# Nanobody replacements against a YdhG-like protein

The binder covered a surface of strands and loops on the YdhG-like domain-containing protein from Bifidobacterium crudilactis. This patch mixed aromatic side chains with methionine, small polar residues and several positive charges. All structures were computed, and each binding outcome was a prediction drawn from them, not a measurement.

Target sequence: MNKAIGREGTPANTDTTGEASIDEYIAAQRTPAQERLRLIRSAFAQALPDAQERISWRMPTYWQGRNIIHFASFQHHIGIYPGDKAVTHFAAQLQEFRTGKGSIVIDDEQDLPLELLTEMAVWCLSAYGK

Starting nanobody sequence: QWQLVESGGGLVQAGGSLRLSCTASGRTDSSPVAGWYRQTAGNEREWVAFIIFEDYPEYADSVKGRFTISRDNAKNTVYLQMNSLKPEDTAVYYCARARDLDGPDPEYLYWGQGTPVTVSS

This is the structural model for those sequences.
Amino acid sequence: MNKAIGREGTPANTDTTGEASIDEYIAAQRTPAQERLRLIRSAFAQALPDAQERISWRMPTYWQGRNIIHFASFQHHIGIYPGDKAVTHFAAQLQEFRTGKGSIVIDDEQDLPLELLTEMAVWCLSAYGK
Amino acid sequence: QWQLVESGGGLVQAGGSLRLSCTASGRTDSSPVAGWYRQTAGNEREWVAFIIFEDYPEYADSVKGRFTISRDNAKNTVYLQMNSLKPEDTAVYYCARARDLDGPDPEYLYWGQGTPVTVSS
Repeated sequence: MNKAIGREGTPANTDTTGEASIDEYIAAQRTPAQERLRLIRSAFAQALPDAQERISWRMPTYWQGRNIIHFASFQHHIGIYPGDKAVTHFAAQLQEFRTGKGSIVIDDEQDLPLELLTEMAVWCLSAYGK
Repeated sequence: QWQLVESGGGLVQAGGSLRLSCTASGRTDSSPVAGWYRQTAGNEREWVAFIIFEDYPEYADSVKGRFTISRDNAKNTVYLQMNSLKPEDTAVYYCARARDLDGPDPEYLYWGQGTPVTVSS
């Protein structure tokens, strides 16, 4: 009833250039962001060794039975999307970053919190997995 | 239970503009993704745009530069500003919300009833 298009969620849309892989996504971003995105990808891959990489909602995504965590590049920052429970759980460690309900903003001038991101990914798998 | 109510459709001449609104009623809309789709007779629904939270919009190539999606969570409303309309934009426009970004694969749990847009030459 609530679905009106095919059996599975949003079509990736077609004539748009949605990148087919995280490699392609990163290569399409601004050159200064690419190295930071590779570091985040490496941290998530290490944290989630059994997860599959995919593009979901036009964002790099780690999937293990469900979407675990996403990240994306913006003009002046990187966004991490661990979900609202994760942002709440890690709130004390996120005080230097701007956060939304389920998002974390890492400005281009800030160092990447790779150890925190690794912990967060593991936590998301444990909290969201079965 | 809450509903999505679209408004703002109608008849407009080519080159004109319309602004569609989609308001969630019944409770606060906490969905991470809101989207717009459109459908012509005999075809599958075609994605037009989505916005993640209030600040990450994406668009189909056919509408980039002409359409703008925005979201006001305080009003539980998502907007689609449609400029430079073409006869090819004629369709029934549907808004939708996804259940989750970080759960199962994204799927839209809620759809509006649709609002017709006709662009005449």

Numbering ran sequentially along each chain, not by an antibody scheme. At the start, binder Val33, Phe50, Ala98 and Leu101 gathered around target Trp57, while binder Trp47, Phe50 and Glu58 met target Arg58. Each design was made from and compared with the parent sequence, meaning the best one up to that point.

## Design 1: E58W and L101Y

Computationally, the binder carrying E58W and L101Y bound comparably to the parent sequence. In CDR2, Trp58 still lay against target Arg58 but lacked glutamate's salt bridge. In CDR3, Tyr101 gave up leucine's contacts with target Trp57, Met59 and His70. The binder shifted and brought its Pro104 against target Asn67, Ile68 and His70, which may have offset the losses. Neither replacement was kept.

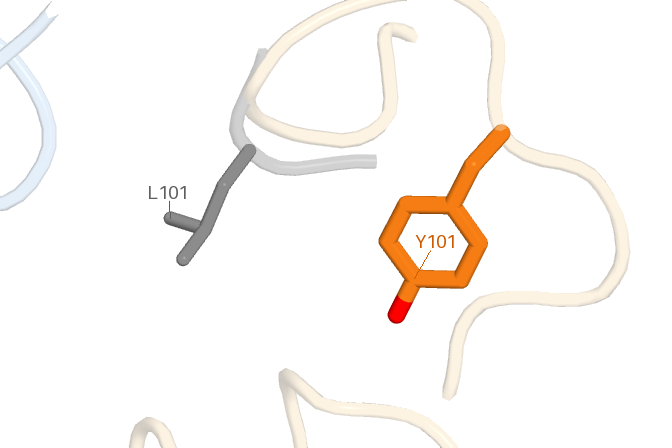
L101Y is shown with the old binder laid onto the new pose and no target residue near enough to draw; in all close-ups, old side chains are gray, new ones orange and target residues blue. Only one of the repeated predictions is pictured each time, with dashes for its possible hydrogen bonds; some don't hold up in repeat predictions, and the text doesn't count them.

## Design 2: P106R and Y108S

For P106R and Y108S, the predicted binding call was unchanged. Binder Pro106 had only grazed target Gly9 and Thr10, and binder Tyr108 had no stable partner. The pose moved, but neither new CDR3 side chain engaged the target, and the parent sequence stood.

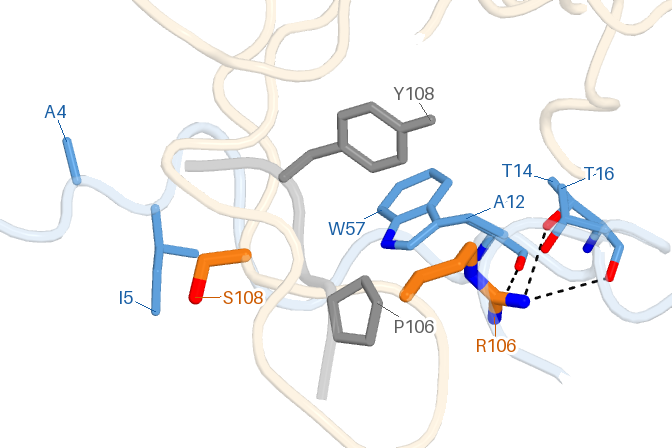
P106R and Y108S are shown with target Ala4, Ile5, Ala12, Thr14, Thr16 and Trp57.

## Design 3: L101G and G103E

After L101G and G103E, the binder was predicted to bind more loosely. Binder Leu101 had rested on target Trp57, Met59 and His70, whereas binder Gly103 had only brushed target Asn67. The variant could not be placed reliably, so lost leucine packing was only a plausible explanation. The pair was dropped.

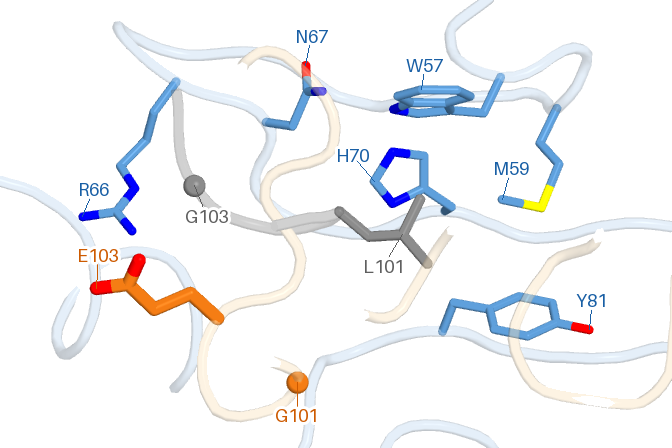
L101G and G103E are laid onto the earlier pose, with target Trp57, Met59, Arg66, Asn67, His70 and Tyr81.

## Design 4: D100P and D105E

With D100P and D105E in place, predicted binding fell sharply. These CDR3 aspartates had made only glancing contact with target Trp57 and Asn67, respectively, and the variant's position was too uncertain to read. Proline restricts the backbone and might have distorted the loop, but its effect was not isolated. Neither replacement was retained.

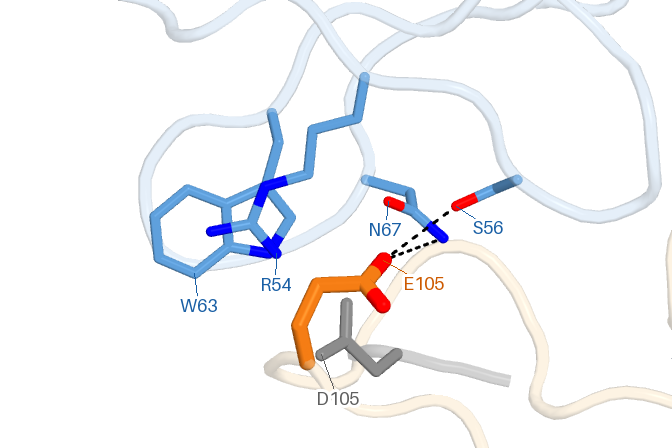
D105E is shown with target Arg54, Ser56, Trp63 and Asn67.

## Design 5: L101V and D105I

Computationally, the binder carrying L101V and D105I bound about as well as the parent sequence. The shorter Val101 lost leucine's contacts and only skimmed target Arg66. In the shifted pose, binder Ile105 settled against target Trp57 and His70 and made backbone hydrogen bonds to Asn67 and His70, while binder Asp102 formed a salt bridge with target Lys85. One aliphatic side chain appeared to stand in for another. The parent sequence stayed.

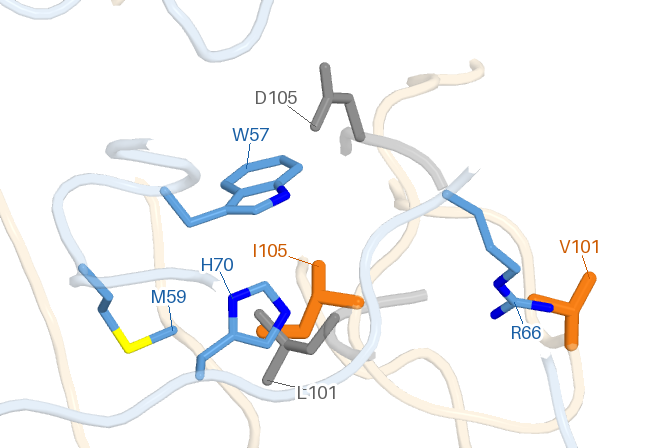
L101V and D105I are shown with target Trp57, Met59, Arg66 and His70.

## Design 6: S31F and G103E

For S31F and G103E, the predicted binding call improved. CDR1 position 31 had no lasting target contact before or after. In CDR3, Glu103 formed a salt bridge with target Arg54, which glycine could not offer, and the pose adjusted so that binder Leu101 gained a backbone hydrogen bond to target Trp57. Charge pairing was a reasonable explanation, although this design did not separate the replacements. Both were carried forward.

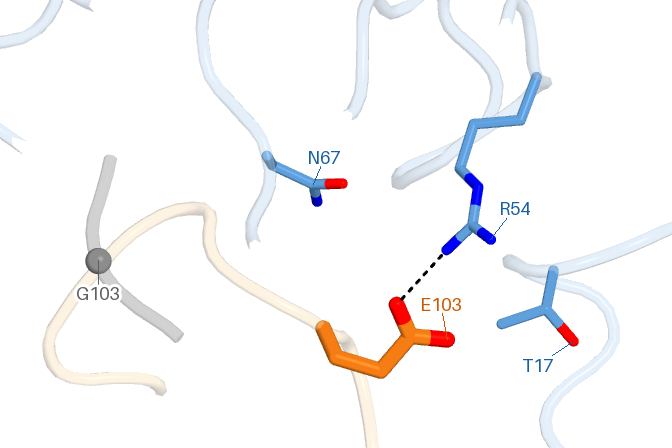
G103E is shown with target Thr17, Arg54 and Asn67.

## Design 7: F53Y

After F53Y, the binder was predicted to bind more tightly. In CDR2, tyrosine lay against target Tyr81, Lys101 and Gly102, just as phenylalanine had. The pose shifted, and binder Ser30 gained a backbone hydrogen bond to target Lys101. The added hydroxyl may have suited this partly polar loop surface, though no hydrogen bond of its own appeared. F53Y joined the parent sequence.

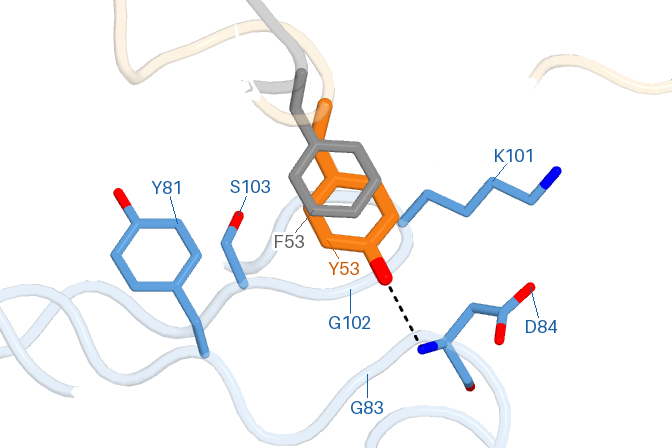
F53Y is shown with target Tyr81, Gly83, Asp84, Lys101, Gly102 and Ser103.

## Design 8: Y108N and L109F

With Y108N and L109F in place, predicted binding rose. Neither CDR3 position had held a steady contact, and Asn108 still had none, but Phe109 reached target Trp57. Packing between aromatic rings may have outweighed the loss of binder Ser30's backbone hydrogen bond as the pose moved. A contribution from Y108N could not be excluded, and both replacements were kept.

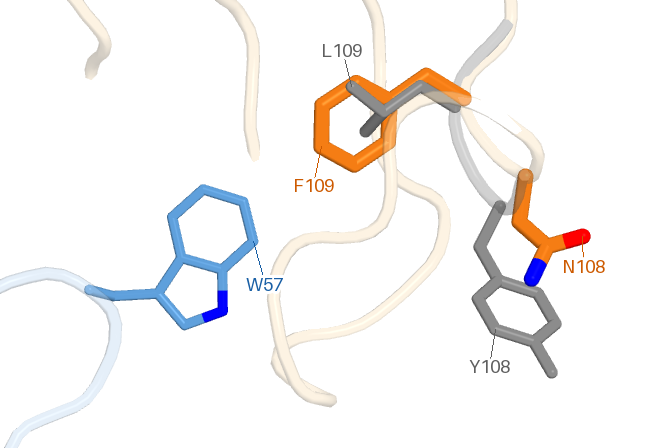
Y108N and L109F are shown with target Trp57.

## Design 9: E58Y and L101G

Computationally, the binder carrying E58Y and L101G bound far less favorably than the parent sequence. Tyr58 stayed against target Arg58 without the salt bridge. Binder Leu101 had packed against target Trp57 and His70 and made backbone hydrogen bonds to both and to Asn67; glycine retained only a link to Asn67. Binder Asp102 also lost its salt bridge to target Arg66. New backbone bonds from binder Asp100 apparently did not compensate, and the pair was dropped.

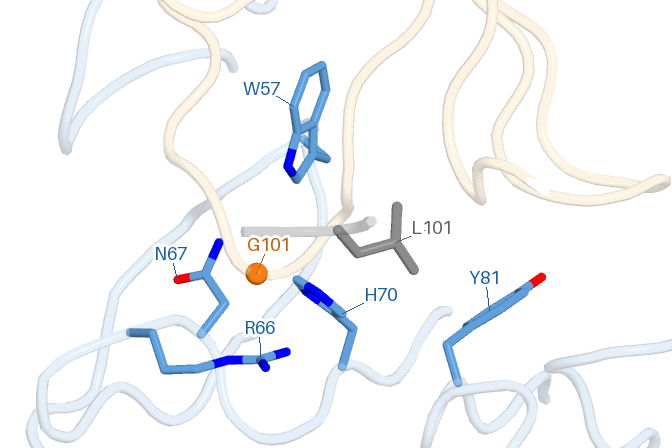
L101G is shown with target Trp57, Arg66, Asn67, His70 and Tyr81.

## Design 10: Y56L and D105Y

For Y56L and D105Y, the predicted binding call weakened. In CDR2, Leu56 preserved packing with target Met59 and Phe74 but lost tyrosine's contact with target Arg58, including a hydrogen bond to its backbone. Binder position 105 traded a faint contact with target Arg7 for one with Thr10. Either replacement, or the accompanying shift in pose, could have been responsible. Neither was kept.

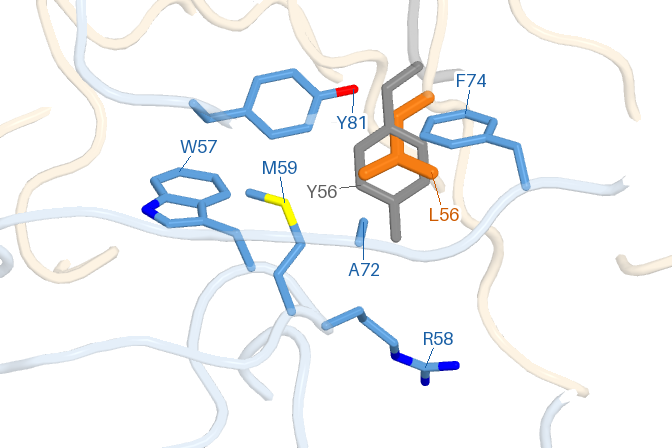
Y56L is shown with target Trp57, Arg58, Met59, Ala72, Phe74 and Tyr81.

## Design 11: E58N and L101G

After E58N and L101G, the binder was expected to bind more loosely. Neutral Asn58 touched target Arg58 without pairing with its charge. Gly101 again lost target Trp57 and His70, and binder Asp102 came away from target Arg66. Fresh packing elsewhere, including binder Ile52 on target Met59, seemed insufficient to make up for this. The parent sequence was retained.

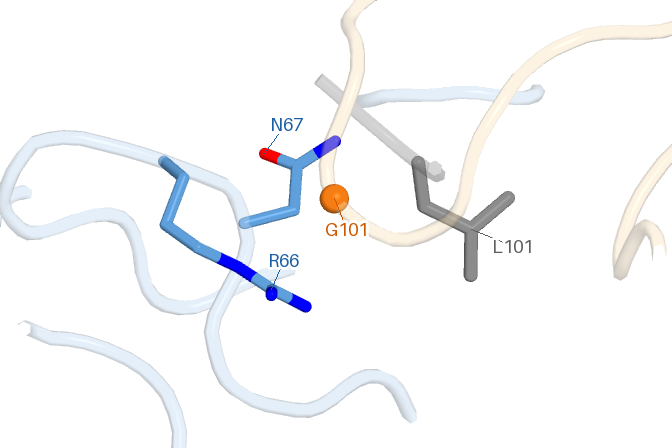
L101G is shown with target Arg66 and Asn67.

## Design 12: D55S and D102S

With D55S and D102S in place, predicted binding fell. In CDR2, Ser55 lost aspartate's hydrogen bond to target Ser103. In CDR3, Ser102 still touched target Arg66 but could not form the salt bridge. Neighboring binder Glu103 also let go of target Arg54 and Ser56, suggesting that the disturbance spread along the loop. The cost could not be assigned to one replacement, and both were discarded.

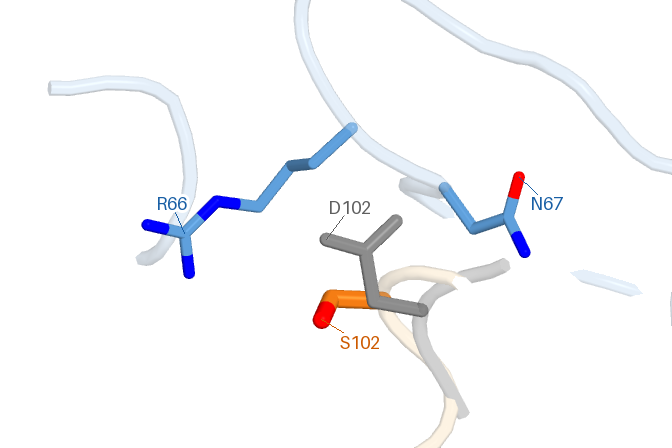
D102S is shown with target Arg66 and Asn67.

## Design 13: L101G

Computationally, the binder carrying L101G alone bound much less favorably than the parent sequence. Packing and backbone hydrogen bonds with target Trp57 and His70 disappeared, as did the salt bridge from binder Asp102 to target Arg66. Leucine probably both covered the aromatic surface and steadied CDR3, which flexible glycine could not do. This replacement was enough for a large predicted loss without any change at binder position 58, and it was not kept.

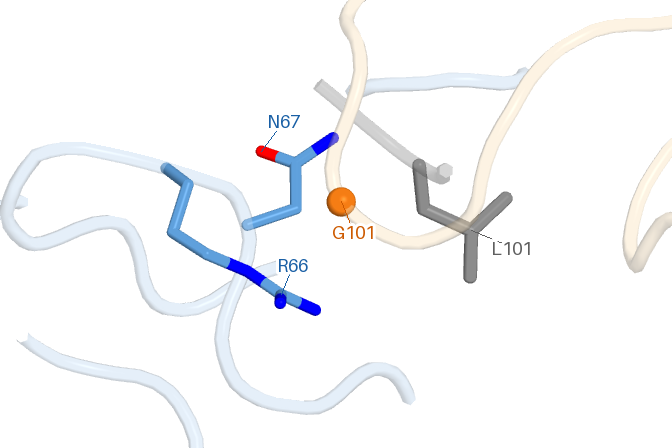
L101G is shown with target Arg66 and Asn67, the old binder laid onto the new pose.

## Design 14: F50W and L101I

For F50W and L101I, the predicted binding call weakened greatly. In CDR2, Trp50 kept phenylalanine's contacts with target Trp57 and Arg58 and added Thr16. Ile101 still lay on target Trp57 and His70 but lost the backbone hydrogen bond to His70. Binder Ile52 left target Tyr81, and binder Asp102 lost its salt bridge. The larger ring or isoleucine's branching near the backbone might have upset a close fit. Both were dropped.

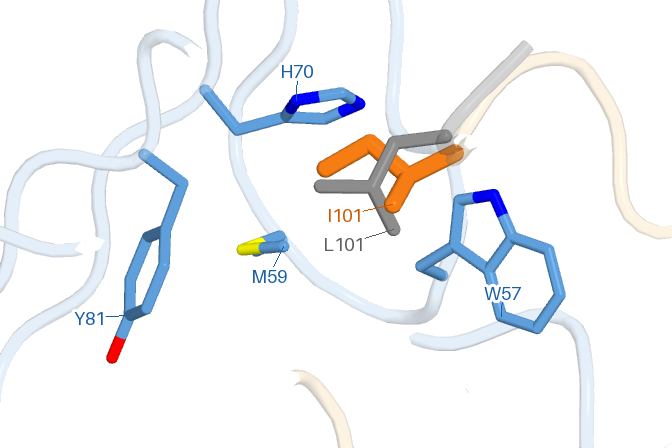
L101I is shown with target Trp57, Met59, His70 and Tyr81.

## Design 15: E103S

After E103S, the binder was predicted to bind more loosely. Glutamate had made a salt bridge with target Arg54 and a hydrogen bond to Ser56, whereas serine only brushed target Trp57 and Asn67. This single replacement supported the inference from design 6 that glutamate's reach and charge were useful here. Binder Glu103 stayed.

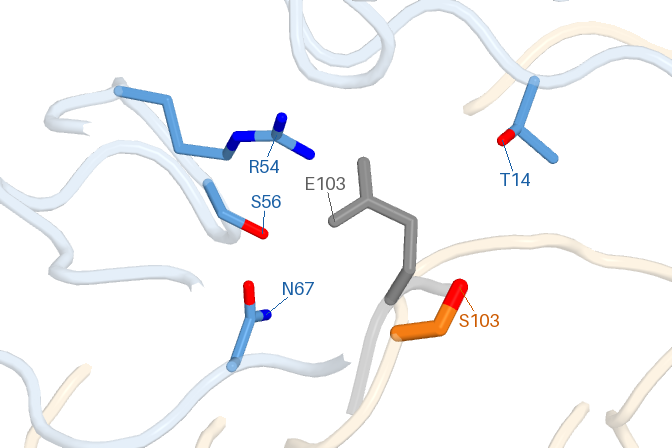
E103S is shown with target Thr14, Arg54, Ser56 and Asn67.

## Design 16: D102W

With D102W in place, predicted binding fell. Tryptophan spread across target Arg66, Asn67, Gly83 and Tyr128 but gave up aspartate's salt bridge. Binder Glu103 switched to target Arg66, leaving Arg54 and Ser56. Broader packing seemed a poor exchange for an acidic partner at each arginine, and the replacement was discarded.

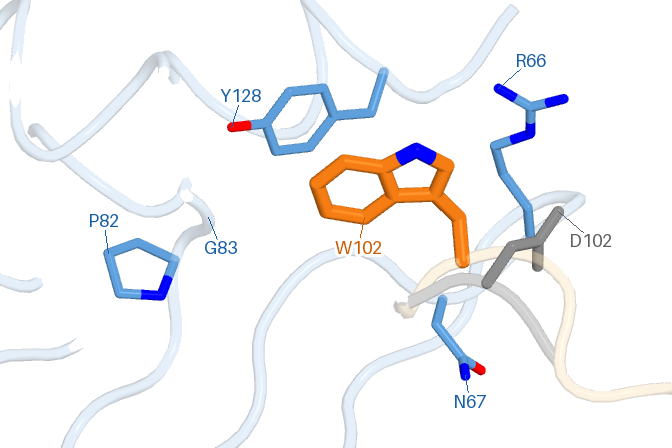
D102W is shown with target Arg66, Asn67, Pro82, Gly83 and Tyr128.

## Design 17: D100A

Computationally, the binder carrying D100A bound less favorably than the parent sequence. Aspartate and alanine both scarcely reached target Trp57 and Arg66, and the pose held. Yet binder Asp102 lost its salt bridge to target Arg66, and binder Glu103 its hydrogen bond to target Ser56. Asp100 may therefore have helped indirectly by organizing CDR3, and it remained in place.

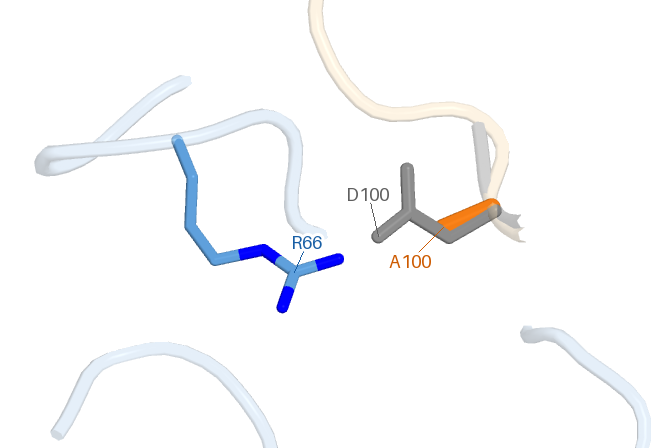
D100A is shown with target Arg66.

## Design 18: Y56N

For Y56N, the predicted binding call was essentially unchanged. Asn56 kept contact with target Phe74 but lost tyrosine's contacts with Arg58 and Met59, and binder Ser30 and Asp55 lost their hydrogen bonds. Binder Ile52 moved onto target Met59, perhaps compensating, although the contacts did not fully explain the tolerance. The parent sequence stood.

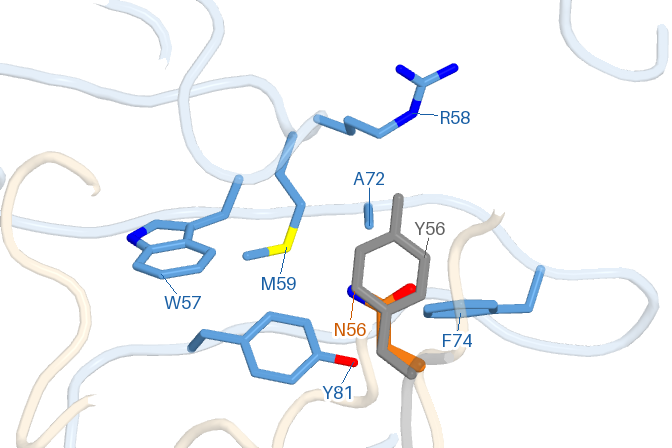
Y56N is shown with target Trp57, Arg58, Met59, Ala72, Phe74 and Tyr81.

## The design carrying S31F, F53Y, G103E, Y108N and L109F

Design 8 was the best overall. It had a confidently modeled interface and was predicted to bind far better than the starting nanobody.

Final sequence: QWQLVESGGGLVQAGGSLRLSCTASGRTDSFPVAGWYRQTAGNEREWVAFIIYEDYPEYADSVKGRFTISRDNAKNTVYLQMNSLKPEDTAVYYCARARDLDEPDPENFYWGQGTPVTVSS

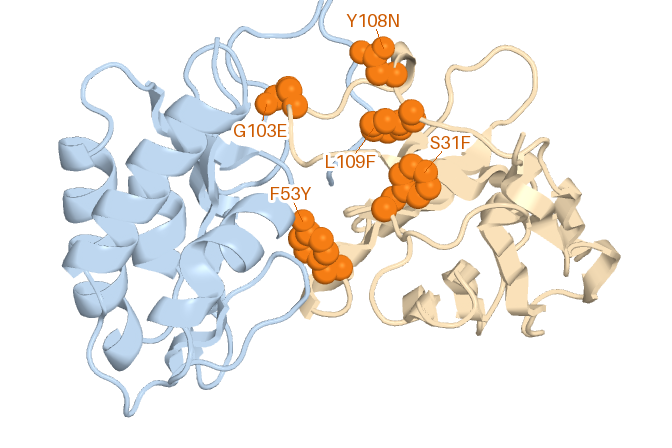
The whole final complex is shown with the target pale blue, the binder pale orange and the side chains that differ from the start as orange spheres.

The predictions favored a nonpolar enclosure around target Trp57, supplied by binder Val33, Phe50, Ile52, Ala98, Leu101, Pro104 and Phe109. The evidence was strongest for Leu101, which also reached target His70. Tyrosine and valine were tolerated there in early paired designs, where another CDR3 residue took over that contact. An aromatic ring at binder position 109 looked useful but was tested only alongside Y108N.

Around this core, the models favored acidic side chains facing the target's arginines: binder Asp102 at Arg66 and binder Glu103 at Arg54, with binder Asp100 apparently supporting them. Binder Glu58 paired with target Arg58, though its value was never isolated. Tyrosine was preferred to phenylalanine at binder position 53, beside target Tyr81 and Lys101, while binder position 56 accepted tyrosine or asparagine.

The predictions argued against glycine at binder position 101, against removing the acids at 100, 102 or 103, and against the pairs F50W with L101I and Y56L with D105Y. Overall, they favored a CDR3 that covered target Trp57 and His70 while holding its negative charges against the neighboring arginines.